Designing an antibody Fv against a bacterial antibiotic biosynthesis monooxygenase

The Fv covers a patch of this monooxygenase made of strands, neighbouring helices and loops, where hydrophobic side chains mix with polar groups and exposed backbone. Every structure and binding outcome here is a computer prediction, and none comes from an experiment.

Target: MTFWSMLTTKVDADAAASTIDVFVKRRCIEESAETIPGFRHGQLLQSTEDPGVLCVLCSWDDKASYQQWLDSPLRAAQFPDLQGINASDLVTGMFETVHDVAKP

Starting Fv: VH: QVQLQQPGAELVKPGASVKMSCKASGYTFTRDRVTWVKQRPGQGLEWIGDILTDINFRNYNEKFKSKATLTVDTSSSTAYMQLRSLTSEDSAVYYCARRGRGLFSFTHPKVYWGQGTSVTVSS VL: DIVLTQSPVSLAVSLGQRATISCRASESLLSNSYNRLYWYQQKPGQAPKLLIYRASNLESGIPARFSGSGSRTDFTLTIHPVEADDVATYYCQQSVNNPKTFGGGTKLEIK

Here is the predicted structure of the unmutated complex.
Amino acid sequence: MTFWSMLTTKVDADAAASTIDVFVKRRCIEESAETIPGFRHGQLLQSTEDPGVLCVLCSWDDKASYQQWLDSPLRAAQFPDLQGINASDLVTGMFETVHDVAKP
Amino acid sequence: QVQLQQPGAELVKPGASVKMSCKASGYTFTRDRVTWVKQRPGQGLEWIGDILTDINFRNYNEKFKSKATLTVDTSSSTAYMQLRSLTSEDSAVYYCARRGRGLFSFTHPKVYWGQGTSVTVSS
Amino acid sequence: DIVLTQSPVSLAVSLGQRATISCRASESLLSNSYNRLYWYQQKPGQAPKLLIYRASNLESGIPARFSGSGSRTDFTLTIHPVEADDVATYYCQQSVNNPKTFGGGTKLEIK
Repeated sequence: MTFWSMLTTKVDADAAASTIDVFVKRRCIEESAETIPGFRHGQLLQSTEDPGVLCVLCSWDDKASYQQWLDSPLRAAQFPDLQGINASDLVTGMFETVHDVAKP
Repeated sequence: QVQLQQPGAELVKPGASVKMSCKASGYTFTRDRVTWVKQRPGQGLEWIGDILTDINFRNYNEKFKSKATLTVDTSSSTAYMQLRSLTSEDSAVYYCARRGRGLFSFTHPKVYWGQGTSVTVSS
Repeated sequence: DIVLTQSPVSLAVSLGQRATISCRASESLLSNSYNRLYWYQQKPGQAPKLLIYRASNLESGIPARFSGSGSRTDFTLTIHPVEADDVATYYCQQSVNNPKTFGGGTKLEIK
């Protein structure tokens, strides 16, 4: 079953563009894709209703694959470059796919 | 009733390391922020850093980045702080505080405090 | 680093009267529509206890005689009426930027 991780934060709307730029240039999602065999897909999403709301949504082969990323020294090395993200503003979620429909 | 358990006292030698715990009882924290604070005798409060227990996201005060290491064992609801290369300047009470985090909300859950661990560094 | 300056350093207040404690920040604490300023009470030999979060919100279980006000850089903790149980040191704390920082403390005594 596909496992999903969701990390959502809120920044001031006028800081959203710079936050996105830092995250993309740091290659945060790309590093997980390159290093974790069980990584499947990842997106950085911006809310259309509140541009300060940003979400990293990733899918993995299983929870253990995501745990490998959480425990990775490479992930930990990203944190100094992401200090603009306040830990108190992070909302997290973990999900399993229970029904899957793809357009043929 | 939620309680945070910390060891009461640690007596350590200069140059050594100490690893102290912050264990929740009466509630299992699976998604929380654990904050560590230093207070030297008769002094104010100083933020060491925090850790998000579900995603291992760690932030350190630059002053403590080479001194402290924050970890968590989610299966036992226990957070840890290790202090290394201890000097007399590290003699202090160290508090942990824990706050649960919402699944889909930026709410403000109640903050719980441990009683503190008194670290004494002496030869 | 955001510097928080508390005043006074200490004060003595008669039972039943008003105590007013100031916290001034070196830069605005308004972030994501919240003033990220917190007030703590610490009695001797005890852990800090959260009183007020986000400048003006009373923490669960804290008596209504505690209140917070202010915005951006200037914040006030008010205790009215002062009771004997309020003898403690009070700290403000910001959570806008890392490192999170505390004020130097204000010691409240009964005169």

Numbering runs sequentially along each chain. Antibody residues carry a VH or VL label, and unlabelled residues belong to the target. Each trial makes several swaps in the parent sequence, the best design so far, and is compared with it. Because the swaps come together, explanations are inferences.

Trial 1. What does VH R33I/I55F/R101P do? Prediction: it ranks far worse. In the parent sequence, VH R33 in CDR-H1 rests on A87, VH I55 in CDR-H2 nestles among L7, L70, L90 and T92, and VH R101 in CDR-H3 hydrogen-bonds to T92 and the L90 backbone. The variant has no reliable placement, but proline cannot supply those bonds, and phenylalanine may crowd the hydrophobic site.

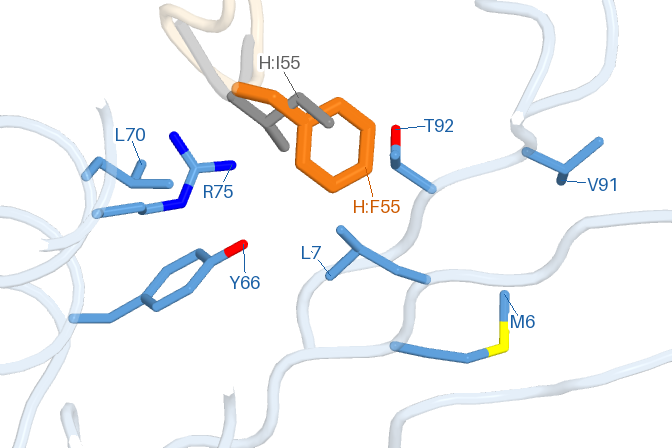
VH I55F laid onto the parent's pose near L7, L70 and T92, with the old side chain gray, the new one orange and target residues blue. Throughout, dashed lines are the polar contacts of just the one model drawn; the description keeps to bonds found in a majority of the models.

Trial 2. How does VH N59R/R101L/F104D fare? Prediction: it is a much poorer binder, with an uncertain pose. VH N59 in CDR-H2 normally hydrogen-bonds to Q83, and VH F104 in CDR-H3 covers M6 and F95. Aspartate probably suits that greasy patch badly, while leucine lacks the hydrogen-bond donors of VH R101.

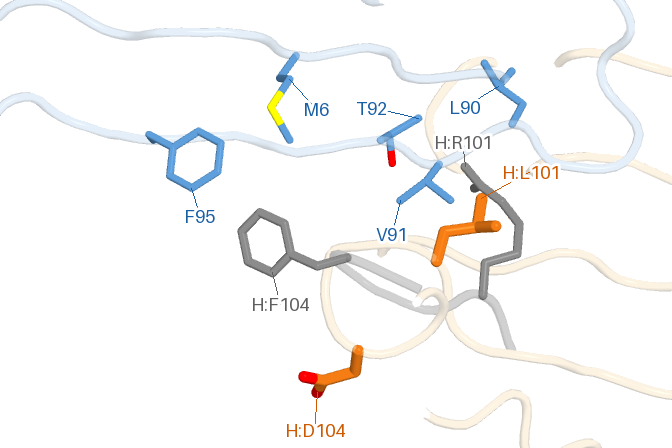
VH R101L/F104D beside M6, L90, T92 and F95.

Trial 3. What about VH R31D/S105M/F106I? Prediction: affinity is expected to fall sharply. VH R31 and VH S105 only graze T92 and V91, respectively, but VH F106 in CDR-H3 lies across T9, K10, D89 and V91. Isoleucine may be too small to span that surface, although the model cannot settle on a pose.

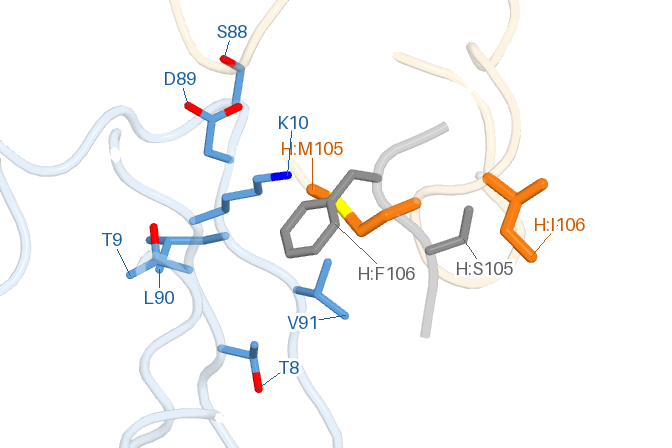
VH S105M/F106I laid onto the parent's pose near T9, K10, D89 and V91.

Trial 4. What happens with VH R58T/R101K and VL V96S? Prediction: the design ranks worse, and its placement is unresolved. In the parent sequence, VH R58 brushes A76 and F79, and VL V96 brushes N86. VH R101 has the firmer role, and lysine may keep its charge without reproducing its hydrogen-bond geometry.

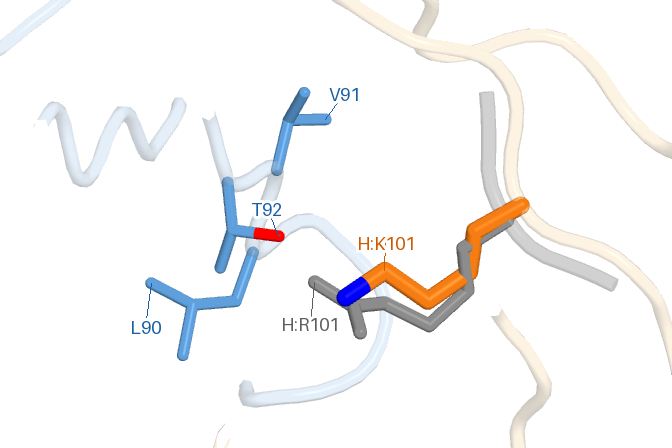
VH R101K beside L90, V91 and T92.

Trial 5. And VH N59Y with VL R36S/N98D? Prediction: this is a far poorer binder, with no dependable pose. VL R36 in CDR-L1 normally forms a salt bridge with D89, which serine cannot make. Tyrosine may also be too bulky to replace VH N59 at Q83, a residue VL N98 only skims.

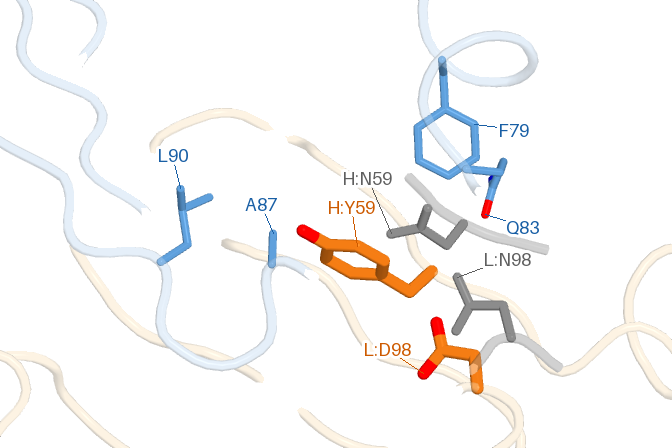
VH N59Y and VL N98D near F79, Q83 and A87.

Trial 6. Where does VH I55M/F57P with VL S31R rank? Prediction: far below the parent sequence, without a clear pose. Proline removes the CDR-H2 ring that meets F79 and L90 and may bend the loop, while flexible methionine may fill the VH I55 site less snugly. VL S31 has only a glancing contact with D12 to lose.

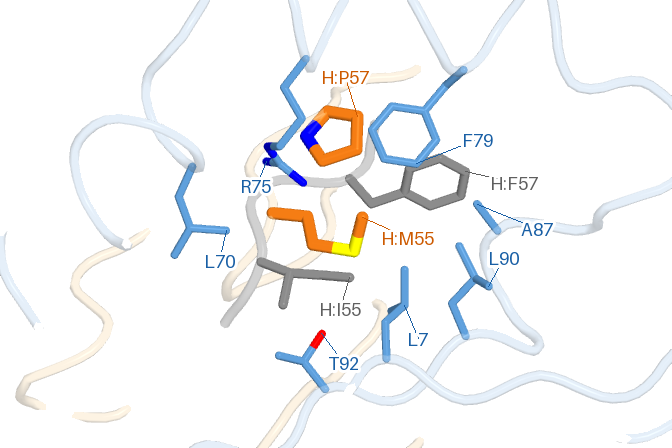
VH I55M/F57P among L7, L70, F79 and L90.

Trial 7. What does VH R33E/N56Y with VL N97R do? Prediction: it ranks far better and becomes the parent sequence. VH E33 trades arginine's contact with A87 for a hydrogen bond to S88, whose hydroxyl suits a carboxylate. VH N56 only skimmed the helical surface, whereas VH Y56 lays its ring against L70. VH F57 also gains I85. VL position 97 stays clear of the target, so the VH swaps are the likelier contributors.

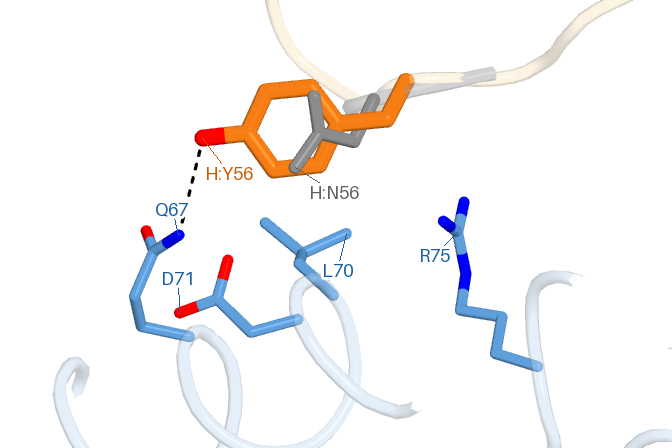
VH N56Y beside Q67, L70, D71 and R75.

Trial 8. How about VH I55W/F57L with VL S95H? Prediction: a large drop in affinity is expected, and the pose is uncertain. VH F57 in the parent sequence now contacts F79, L82, I85, A87 and L90, a cluster leucine may underfill. Tryptophan may overfill the VH I55 site. VL S95 in CDR-L3 bonds to N86 through its backbone, so histidine's effect is unclear.

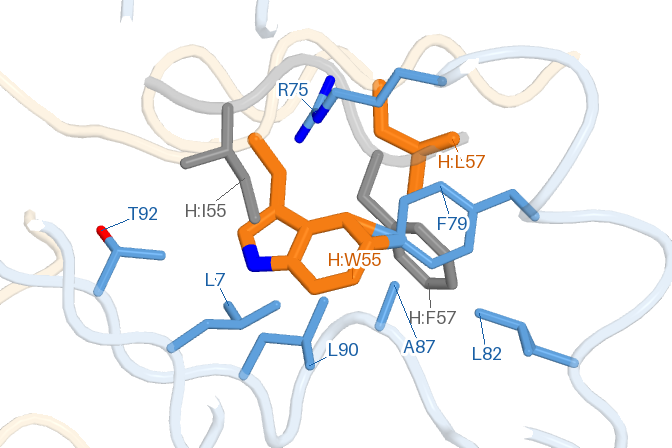
VH I55W/F57L among L7, F79, L82 and L90.

Trial 9. What follows from VH D50L/F57W and VL N32F? Prediction: the design ranks far worse. VH W57 keeps F79, L82 and L90 but loses I85 and A87, suggesting that a larger ring fits less well. VL F32 in CDR-L1 touches T8, K10, V53 and D89 but gives up asparagine's hydrogen bonds to K10 and D12. VH L50 loses a marginal contact with A87, and the bond from VH N59 to Q83 disappears.

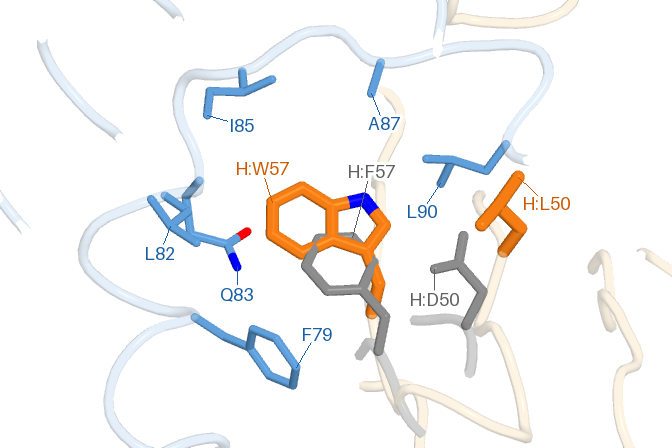
VH D50L/F57W near F79, L82, I85, A87 and L90.

Trial 10. How does VH I55Y/N59Y/R101D compare? Prediction: it is a much poorer binder that the model cannot place reliably. Tyrosines replace compact side chains at L7 and L70 and at Q83, possibly crowding both sites. Aspartate cannot donate the hydrogen bond that VH R101 gives the L90 backbone.

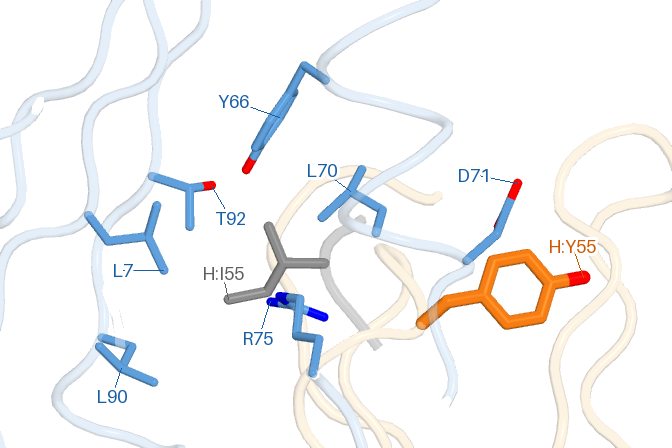
VH I55Y laid onto the parent's pose near L7, L70 and T92.

Trial 11. What about VH D54N/F57V with VL N32L? Prediction: these swaps are expected to reduce affinity greatly, and the pose is unresolved. VH D54 in CDR-H2 normally hydrogen-bonds to T92, which asparagine might still manage. More likely costs are valine's short reach toward F79 and L90, and leucine's lack of a polar group for the K10 and D12 backbone.

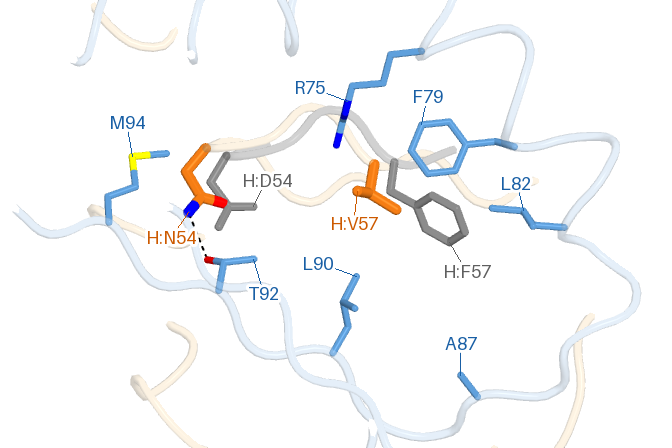
VH D54N/F57V near F79, L90 and T92.

Trial 12. And VH F57V with VL L30F/N32V? Prediction: the variant ranks far worse, with no trustworthy placement. VL L30 has no lasting contact to lose. The other swaps remove the ring at F79 and the amide at K10 and D12, and valine can probably replace neither.

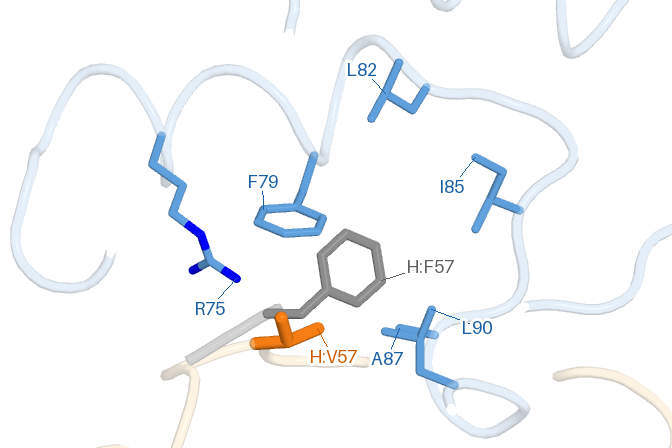
VH F57V facing F79, L82, I85, A87 and L90.

Trial 13. What happens with VH F57V and VL N32V/K100H? Prediction: it too is a far poorer binder with an uncertain pose. VL K100 in CDR-L3 only grazes N86 in the parent sequence. The valine pair shared with trial 12 is the likely cause, though its members cannot be separated.

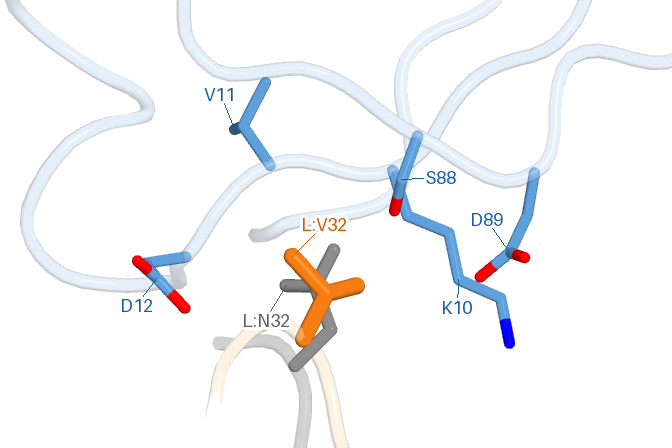
VL N32V beside K10, V11 and D12.

Trial 14. How does VH F57L/R58L/F104A fare? Prediction: it ranks far worse. VH L57 retains only F79 from the hydrophobic cluster, VH L58 loses both F79 and a backbone bond to Q83, and VH A104 cannot reach M6 or F95. The bonds from VH E33 to S88 and VH N59 to Q83 also go. A new bond from VL N32 to D89 apparently cannot compensate.

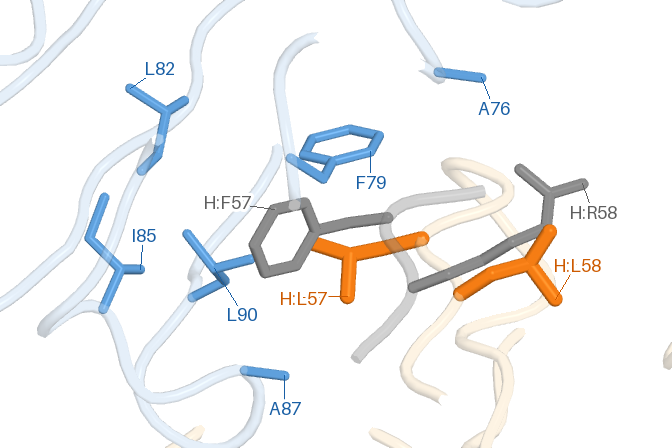
VH F57L/R58L near F79, L82, I85 and L90.

Trial 15. What does VH F29Y/R58T with VL N98L do? Prediction: it ranks better, and all three swaps carry forward. VH T58 gives up F79 but keeps the backbone bond to Q83. VL L98 in CDR-L3 exchanges a bond to the Q83 backbone for contact with N86, and VH position 29 stays off the target. These contacts do not clearly explain the gain. VH R58T also appeared in trial 4, so its companions there may have caused that decline.

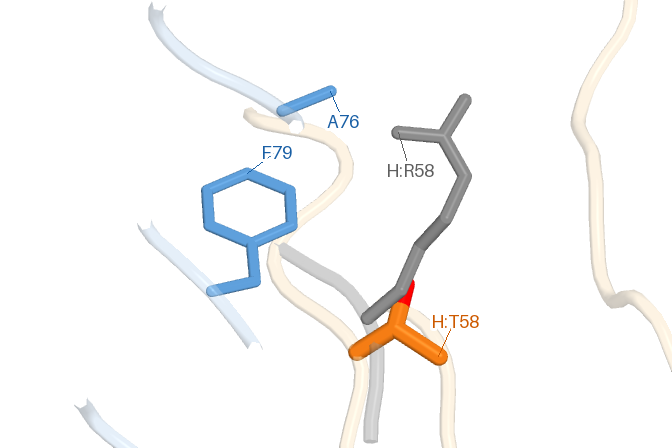
VH R58T beside A76 and F79.

Trial 16. What about VH F104L/P109G with VL R36K? Prediction: the swaps are expected to enhance affinity, and they join the parent sequence. VH L104 still covers M6 and F95, and VL K36 keeps the salt bridge with D89, so hydrophobic bulk and positive charge seem to be what these sites need. VH position 109 makes no lasting contact, but glycine may let CDR-H3 relax. VH F106 gains contact with K10, and VL N32 gains a bond to its backbone.

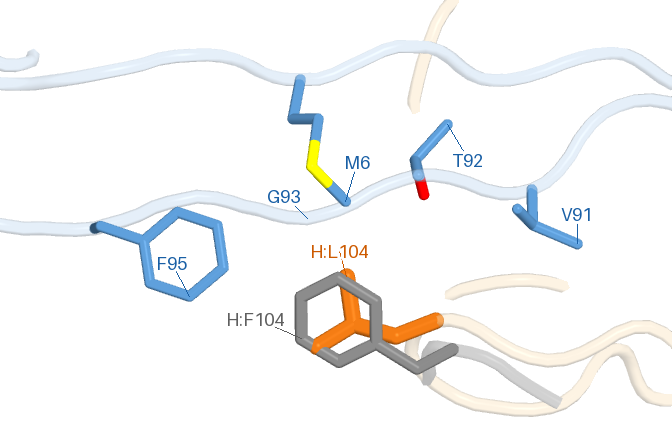
VH F104L beside M6, G93 and F95.

Trial 17. Where does VH F57L/F106L with VL S95A rank? Prediction: far below the parent sequence. VH L57 loses L82, I85 and L90, and VH L106 loses K10, suggesting that leucine covers less than either ring. VL A95 keeps the backbone bond to N86. Although VH I55 picks up L90, VH L104 leaves M6, and bonds to D12 and the S88 backbone vanish.

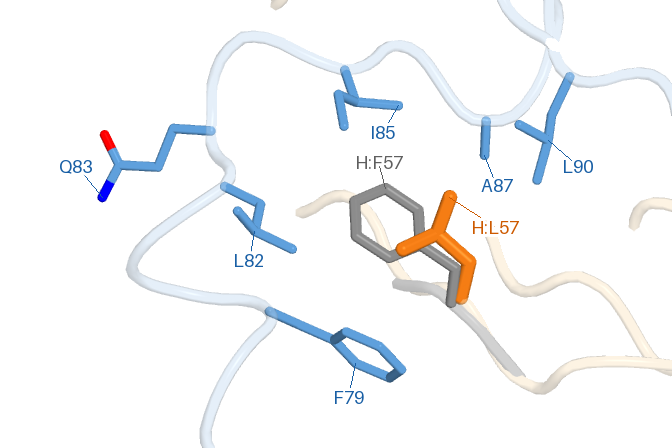
VH F57L among F79, L82, I85, A87 and L90.

Trial 18. How does VH F57L/N59S/F106I compare? Prediction: it is a much poorer binder. VH L57 again holds only F79 and A87, and VH I106 comes away from the target. VH S59 keeps the bonds to the I85 and A87 backbone but loses Q83, perhaps because serine is shorter. VH T58 and VH Y60 also release Q83, and VL S31 releases D12.

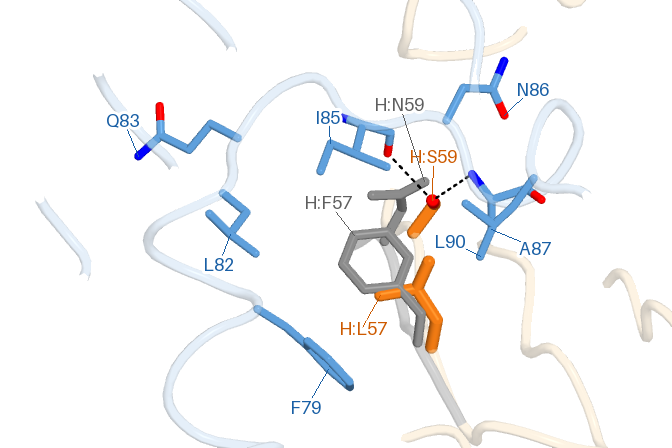
VH F57L/N59S near F79, Q83, I85 and A87.

The best design comes from trial 16 and carries VH F29Y/R33E/N56Y/R58T/F104L/P109G and VL R36K/N97R/N98L. It ranks far better than the start, and its interface is predicted with confidence.

Final Fv: VH: QVQLQQPGAELVKPGASVKMSCKASGYTYTRDEVTWVKQRPGQGLEWIGDILTDIYFTNYNEKFKSKATLTVDTSSSTAYMQLRSLTSEDSAVYYCARRGRGLLSFTHGKVYWGQGTSVTVSS VL: DIVLTQSPVSLAVSLGQRATISCRASESLLSNSYNKLYWYQQKPGQAPKLLIYRASNLESGIPARFSGSGSRTDFTLTIHPVEADDVATYYCQQSVRLPKTFGGGTKLEIK

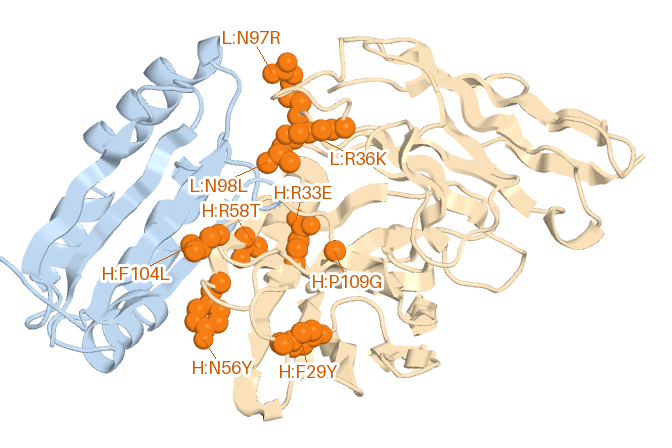
The final complex, with the target pale blue, the Fv pale orange and side chains that differ from the start as orange spheres.

What does this target want? The predictions favor hydrophobic side chains of well-matched size. CDR-H2 offers phenylalanine at VH 57 to the cluster around F79 and L90, isoleucine at VH 55 to L7 and L70, and tyrosine at VH 56 to L70. CDR-H3 offers phenylalanine at VH 106 to K10, D89 and V91, and leucine or phenylalanine at VH 104 to M6 and F95.

Around these, the predictions favor polar partners: VH E33 for S88, VH D54 for T92, VH N59 for Q83, VH R101 and VL N32 for the L90 and K10 backbone, and a positive charge at VL 36 for D89.

They argue against resizing VH F57 or VH I55, shrinking VH F106, putting a tiny or acidic residue at VH 104, and stripping away those polar groups. Since no swap was tried alone, these preferences are firmest where a pattern recurs, above all at VH F57.